Side-chain replacements in a nanobody against a Vulcanisaeta vWA domain-containing protein

Target, the Vulcanisaeta vWA domain-containing protein: MLTRSRSNSKHVICVTDGRTVNSSMCIKEAVKLRRSGTTISTIAIGENSDDELLMRLSKIGGGLFIKISSIHDLGKALIMDKLHSI

Starting nanobody, numbered sequentially along the chain: QVQLVETGGGLVQPGGSLRLSCAASGFTSSYALMGWARQVPGKGLEWVSYILANGSIYYQDSVKGRFTISRDNAKSTVYLQMNSLKPEDTAVYYCATLTRLGGPYSYRLSWGQGTQVTVSS

Predicted structure:
């Protein structure tokens, strides 16, 4: 299972292709980050990702949930995340 | 699932024109976004132009006045008319769509395989 996080000027992007995340701890960290002024987007890769958790994290974080079919599309998802006014 | 097929790329001289087409299958007329991004050699991936569901259109500053995006909802197709092409427009151009998922601000991103545009003397 692959899980990645990227931070860019108080914006965190959480990326995963699986379900190994401790959901209660992830939610607590998302709330903590958001309260500190950090926004959070999430990217789900493939059909085995924990989409419900990632959608919830992005909702808490005030960012986007973006689903892609392959890690080869990650760069495209990152530039899509910069489009917050959809 | 949305499948996207780009056509219309090729080799053209500076000052020339090309029209890119992107046909979507499995597509409804209610996309949140349809548009084009490009992979420029040595510079990475950037948005070129897109149309939002409400009809609002974006153009990157470097293409404003030269490129025109349009869509034909009856054919589930988006177009990029590229005029006054420059060598710096050389890139692989990808069609992109966002389809809304069940939650707010939640999307499936779909991309085509890309079409090469080369602007060279």
């Amino acid at each position: 299972m692959l899980t990645r996080s990227r931070s860019n000027s108080k914006h965190v992007i959480c990326v995963t292709d699986g379900r190994t995340v401790n959901s209660s701890m992830c939610i607590k960290e998302a709330v903590k980050l958001r309260r500190s002024g950090t926004t959070i987007s999430t990217i789900a890769i493939g059909e085995n990702s924990d989409d419900e958790l990632l959608m919830r994290l992005s909702k808490i974080g005030g960012g986007l949930f973006i689903k892609i079919s392959s890690i080869h599309d990650l760069g495209k998802a990152l530039i899509m995340d910069k489009l917050h006014s959809i | 699932q949305v499948q996207l097929v780009e056509t219309g790329g090729g080799l053209v001289q500076p000052g020339g024109s090309l029209r890119l087409s992107c046909a979507a299958s499995g597509f409804t007329s209610s996309y949140a976004l349809m548009g084009w991004a490009r992979q420029v050699p040595g510079k990475g991936l950037e948005w070129v132009s897109y149309i939002l569901a409400n009809g609002s259109i974006y153009y990157q500053d470097s293409v404003k006045g030269r490129f025109t995006i349009s869509r034909d909802n009856a054919k589930s197709t988006v177009y990029l008319q590229m005029n006054s092409l420059k060598p710096e427009d050389t890139a692989v151009y990808y069609c992109a769509t966002l389809t809304r998922l069940g939650g707010p601000y939640s999307y499936r991103l779909s991309w085509g395989q890309g079409t090469q545009v080369t602007v060279s003397s």

All structures and binding effects described here are computed predictions, with no experimental measurement behind them.

(1) The first candidate carries L109R in CDR3 of the starting nanobody, its parent. L109 packs against target I66, I68, K76, A77 and M80, and forms a backbone hydrogen bond with target K67. The result is a large predicted loss, with no reliable pose. A long, charged side chain probably fits poorly in this mostly nonpolar site between strand and helix.

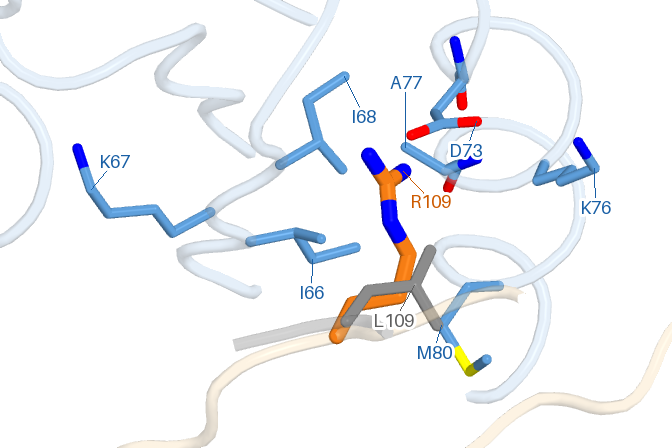
L109R overlaid on the parent's pose near target I66, I68 and M80, with the old side chain gray, the new one orange and target residues blue. Dashes in these pictures mark polar contacts in a single prediction; the description keeps to bonds found in a majority of the models.

(2) Y50H in CDR2 is combined with Y105T, Y107W and R108K in CDR3. Y50 touches target L83. Y105 and Y107 pair with the backbone of the target's F65–K67 strand and touch its L64 and I86, respectively, while R108 forms a salt bridge with target E47. The modelled interface deteriorates sharply. No dependable pose emerges, and no single replacement can be blamed.

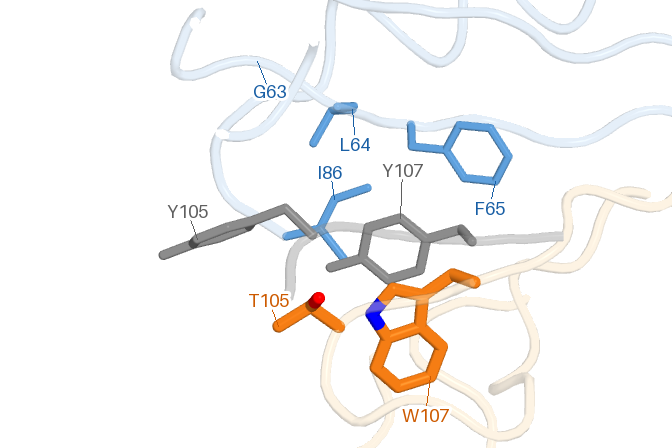
Y107W and Y105T on the parent's pose, near target L64, F65 and I86.

(3) Y107N alone replaces the tyrosine that hydrogen-bonds through its backbone to target F65 and K67 and packs against target I86. A large predicted loss follows, and the placement becomes uncertain. Asparagine could make the same backbone bonds, so the tyrosine side chain itself appears to matter.

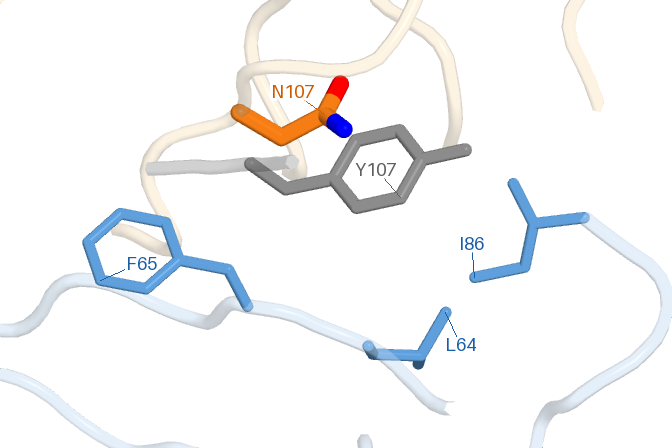
Y107N on the parent's pose, near target L64, F65 and I86.

(4) This candidate carries L33H, L52K, L98N and Y107L. L33 in CDR1 and L98 in CDR3 both touch target M80, L98 and Y107 touch target I86, and L52 has no persistent partner. The modelled interface deteriorates severely, leaving no credible pose. Polar groups beside target M80 may contribute, as may removal of the ring at 107.

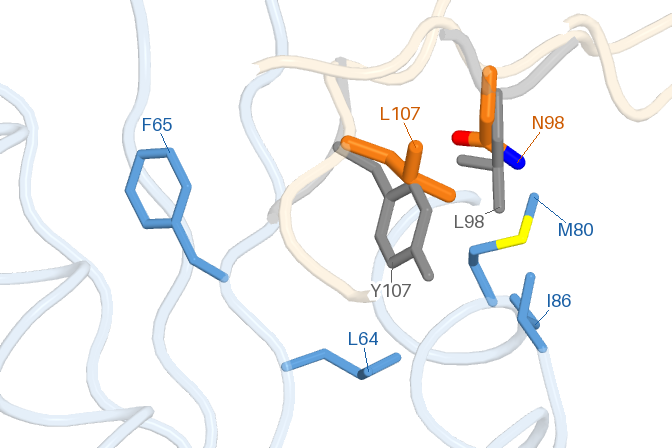
Y107L and L98N on the parent's pose, near target F65, M80 and I86.

(5) L33M, Y50S, L98I and L101Y alter residues that contact the target at M80 (L33, L98), L83 (Y50), I86 (L98), and M55 and F65 (L101). The outcome is a predicted loss. Y101 adds a hydrogen bond to target D51 and packing on target K67, but S50 only grazes target L83, and the binder's contacts with target L64 and I86 disappear. The lost packing may outweigh the additions.

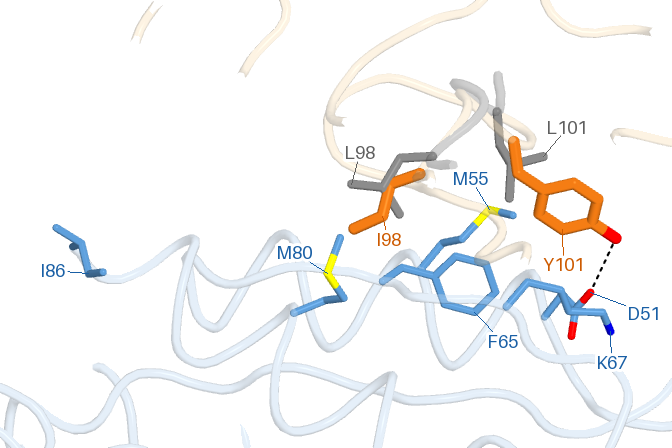
L101Y and L98I with target D51, M55, F65 and M80.

(6) Y31L, Y58W, P104Q and Y105N are made together. Of the old residues, only Y105 engages the target steadily, packing on its L64 and bonding to its F65 backbone. The modelled interface improves, and this candidate becomes the parent. N105 keeps both interactions and the other new residues find no steady partner, so the contacts do not explain the gain.

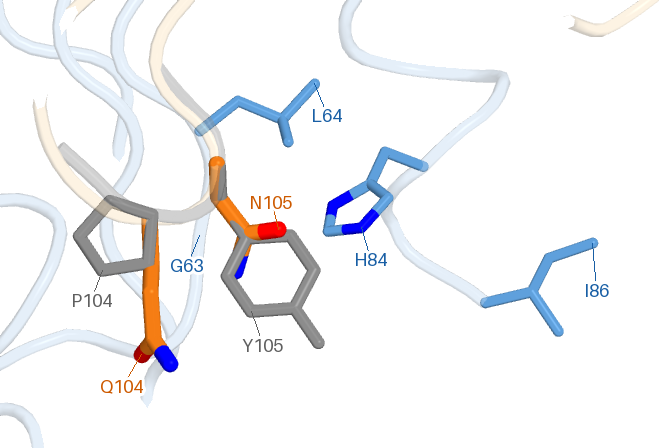
Y105N and P104Q with target G63, L64, H84 and I86.

(7) R108Q replaces the arginine that forms a salt bridge with target E47 and lies against target K67. The predicted loss is large. Q108 still packs on K67 and gains a hydrogen bond to its backbone, but the salt bridge is gone. A positive charge here probably helps in this parent.

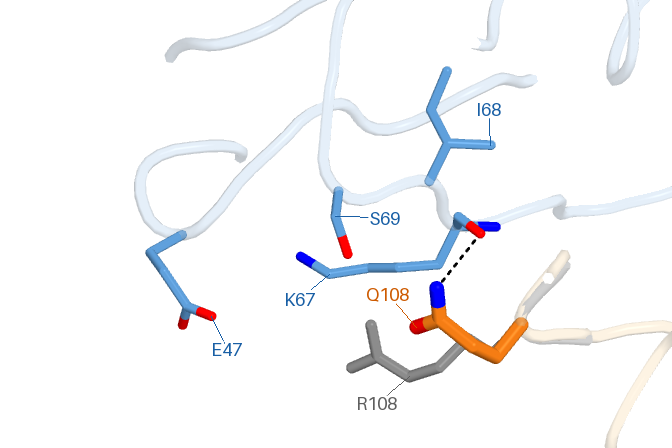
R108Q with target E47, K67 and I68.

(8) L109Y changes the leucine lodged among target I66, I68, K76, A77 and M80. The modelled interface deteriorates. Y109 retains most of that packing and bonds to the target K76 backbone. Binder Y107 and W111 gain contacts with target I66 and I79, respectively, while binder W47 loses target M80. The ring may be too bulky to fit without disturbing its neighbours.

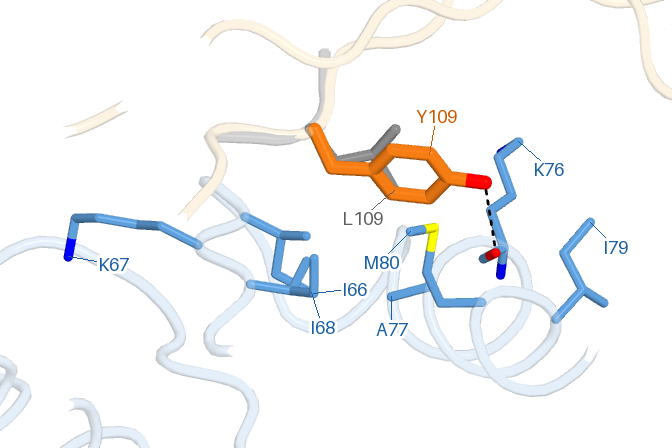
L109Y with target I66, I68, K76, A77 and M80.

(9) L109G removes the same side chain from its site between the target's I66–I68 strand and K76–M80 helical segment. This gives a predicted gain and is carried forward. G109 keeps only the backbone bond to target K67, while framework W111 gains packing on target I79 and M80. Glycine plausibly lets the tryptophan settle against the helix, and crowding would also account for the arginine and tyrosine results.

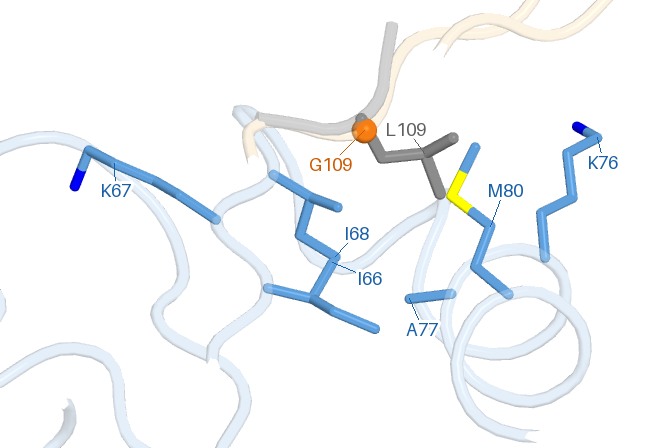
L109G with target I66, K67, I68 and M80.

(10) Y107L, now on its own, replaces the tyrosine that pairs with target F65 and K67 and touches target I86. The modelled interface deteriorates greatly, and the binder has no well-defined position. Hydrophobic character alone seems insufficient to substitute for tyrosine.

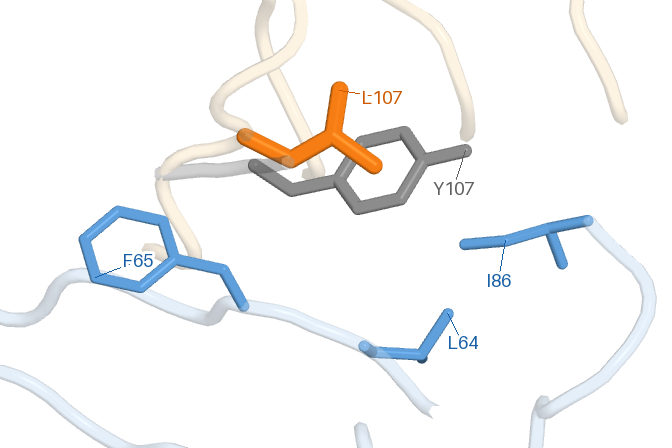
Y107L on the parent's pose, near target L64, F65 and I86.

(11) Y50E replaces the CDR2 tyrosine resting on target L83. The modelled interface improves, making this the new parent. E50 forms a salt bridge with target R4 and a hydrogen bond with target H84, a complementary pairing that probably drives the gain. Binder W111 trades target I79 for I68 and A77, binder Y107 leaves target I86, and binder W47 loses a hydrogen bond to the target I79 backbone.

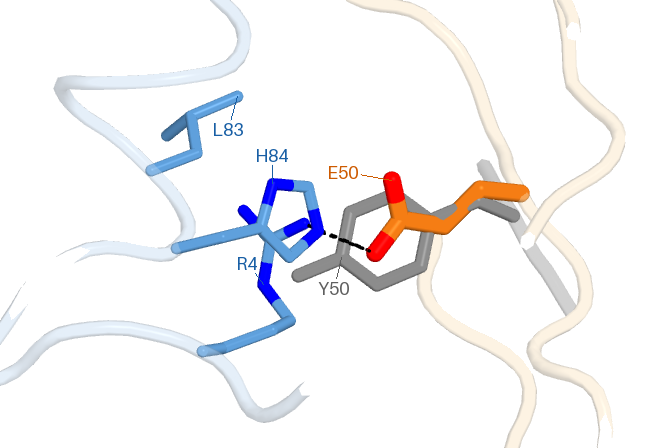
Y50E with target R4, L83 and H84.

(12) L98T, G102I, Y107V and G109A all fall in CDR3. In this parent, L98 and Y107 touch target L2, L98 also touches target M80, and G102 skims target M55. Y107 and G109 pair with the target strand. A large predicted loss results, without a trustworthy pose. Removing the tyrosine could suffice, though the effects cannot be separated.

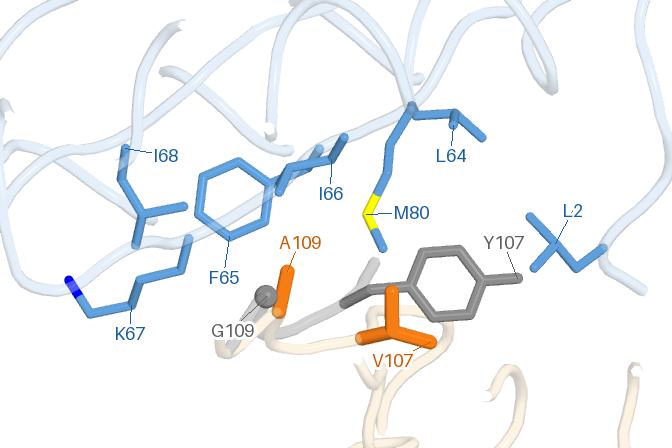
Y107V and G109A on the parent's pose, near target L2, F65, K67 and M80.

(13) S30N changes a CDR1 serine with no lasting target contact. The modelled interface is essentially unchanged, and the parent is retained. N30 likewise finds no partner, consistent with a position outside the interface.

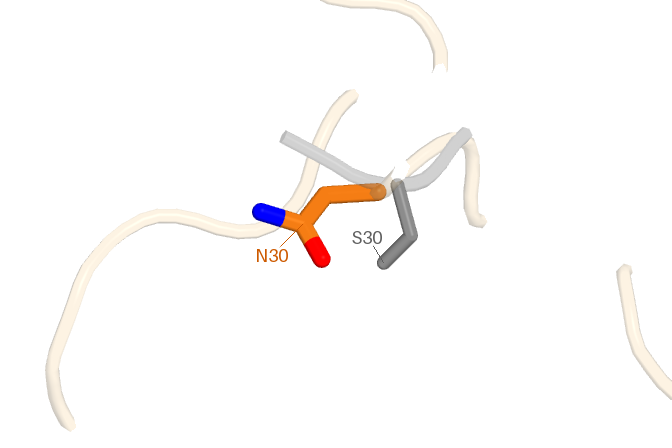
S30N, with no target residue near enough to be drawn.

(14) A32L, W58S, N105Y and G109M are combined. A32 brushes target L2, W58 now packs on target R4, and N105 and G109 make backbone bonds to target F65 and K67, respectively. The predicted loss is large. The binder adopts a different pose, with Y105 at target V15 and T16, S58 at target H72, and M109 at target L78. Renewed bulk at 109 may help dislodge it, but that replacement is not isolated.

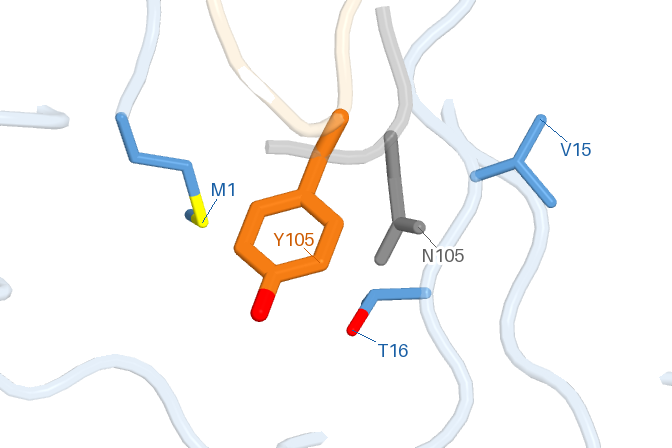
N105Y near target M1, V15 and T16, with the parent laid onto the new pose.

(15) Y107L is made in the E50-bearing parent, where Y107 packs on target L2 and pairs with target F65 and K67. The modelled interface deteriorates sharply. L107 preserves the backbone bonds but packs on target L64 instead of L2. Strand pairing thus appears insufficient without the tyrosine's shape and reach.

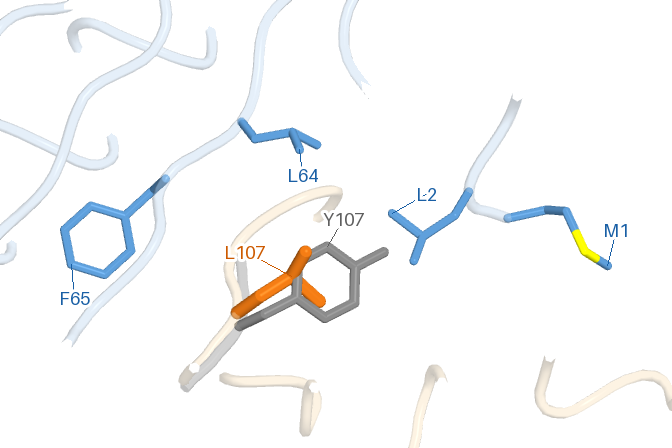
Y107L with target M1, L2, L64 and F65.

(16) This candidate carries L33I, E50M, L98I and S106Y. L33 touches target L2 and H84, E50 engages target R4 and H84, L98 touches target L2 and M80, and S106 lies against target F65. There is a large predicted loss and no reliable pose. Methionine cannot form the salt bridge, which is one possible cause.

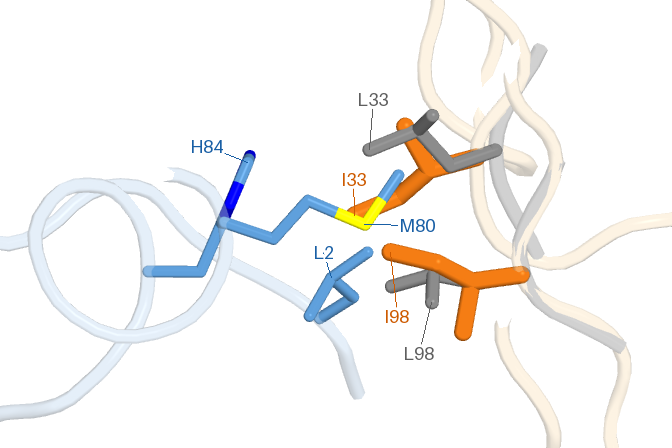
L98I and L33I on the parent's pose, near target L2, M80 and H84.

(17) E50Y, W58S, N105P and Y107F alter both residues contacting target R4 (E50, W58) and two that pair with target F65 (N105, Y107). The modelled interface deteriorates severely, and the pose is unresolved. The acidic charge is removed and proline lacks a backbone NH, so the effect of phenylalanine at 107 remains unknown.

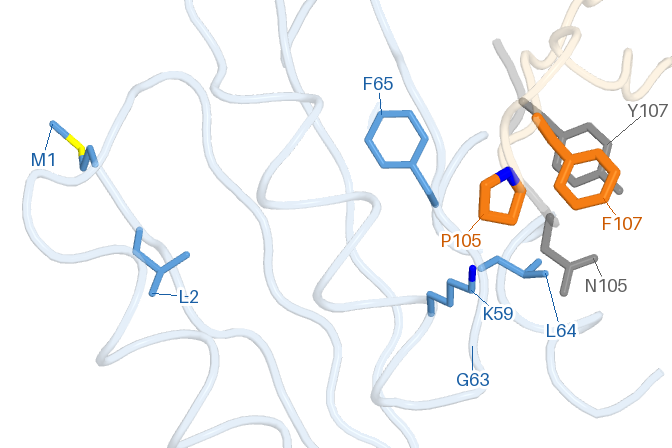
Y107F and N105P with target L2, L64 and F65.

(18) L33W, N54L, T97E and N105M are introduced together. L33 packs on target L2 and H84, N54 and T97 lightly touch target M1 and M80, respectively, and N105 meets target L64 and F65. The outcome is a large predicted loss with no convincing placement. Bulk at 33 or a charge near target M80 could be responsible, but neither is tested alone.

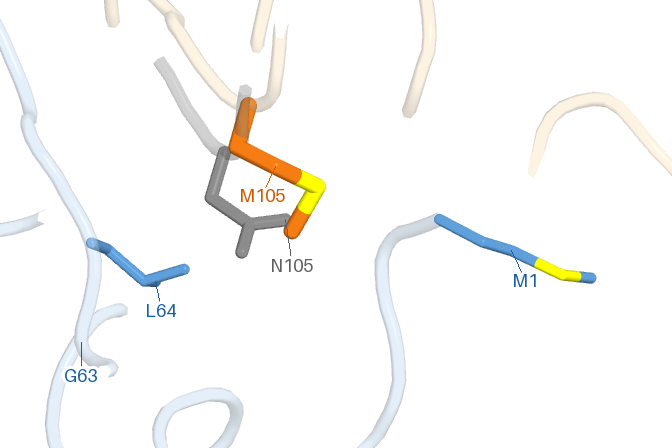
N105M on the parent's pose, near target M1, G63 and L64.

Candidate 11 is the best design overall, with a confidently modelled interface and a large predicted gain over the start. It carries Y31L, Y50E, Y58W, P104Q, Y105N and L109G.

Final nanobody: QVQLVETGGGLVQPGGSLRLSCAASGFTSSLALMGWARQVPGKGLEWVSEILANGSIWYQDSVKGRFTISRDNAKSTVYLQMNSLKPEDTAVYYCATLTRLGGQNSYRGSWGQGTQVTVSS

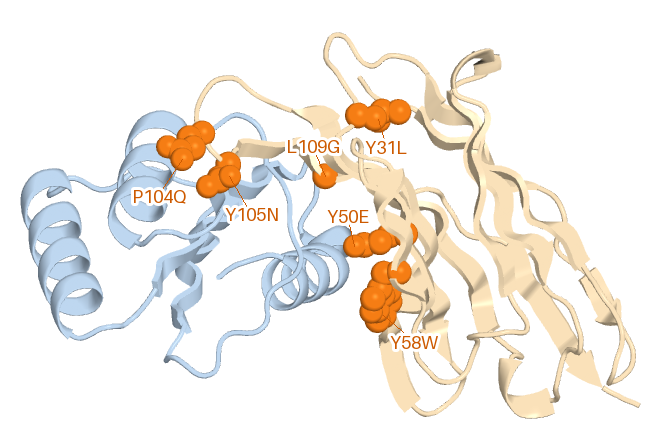
The final complex, with the target pale blue, the binder pale orange and side chains that differ from the start as orange spheres.

The predictions favor a binder whose CDR3 pairs with the target's F65–K67 strand through the backbones of residues 105, 107 and 109. Tyrosine is preferred at 107, and glycine at 109, where it apparently makes room for framework W111. Arginine is favored over glutamine at 108, although its salt bridge to target E47 is absent from the final model.

The target's helical face, spanning D73 to L83, is covered by nonpolar and aromatic binder residues: L45, W47, Y94, L98 and W111. Binder L33, L52, L98 and Y107 gather around target L2, and L101 rests on target F65. At position 50, the predictions favor glutamate facing target R4 and H84, with W58 also lying against R4.

The models argue against large or charged side chains at 109, asparagine or leucine at 107, and removal of the charge at 108. Replacements tried only in groups remain individually unresolved.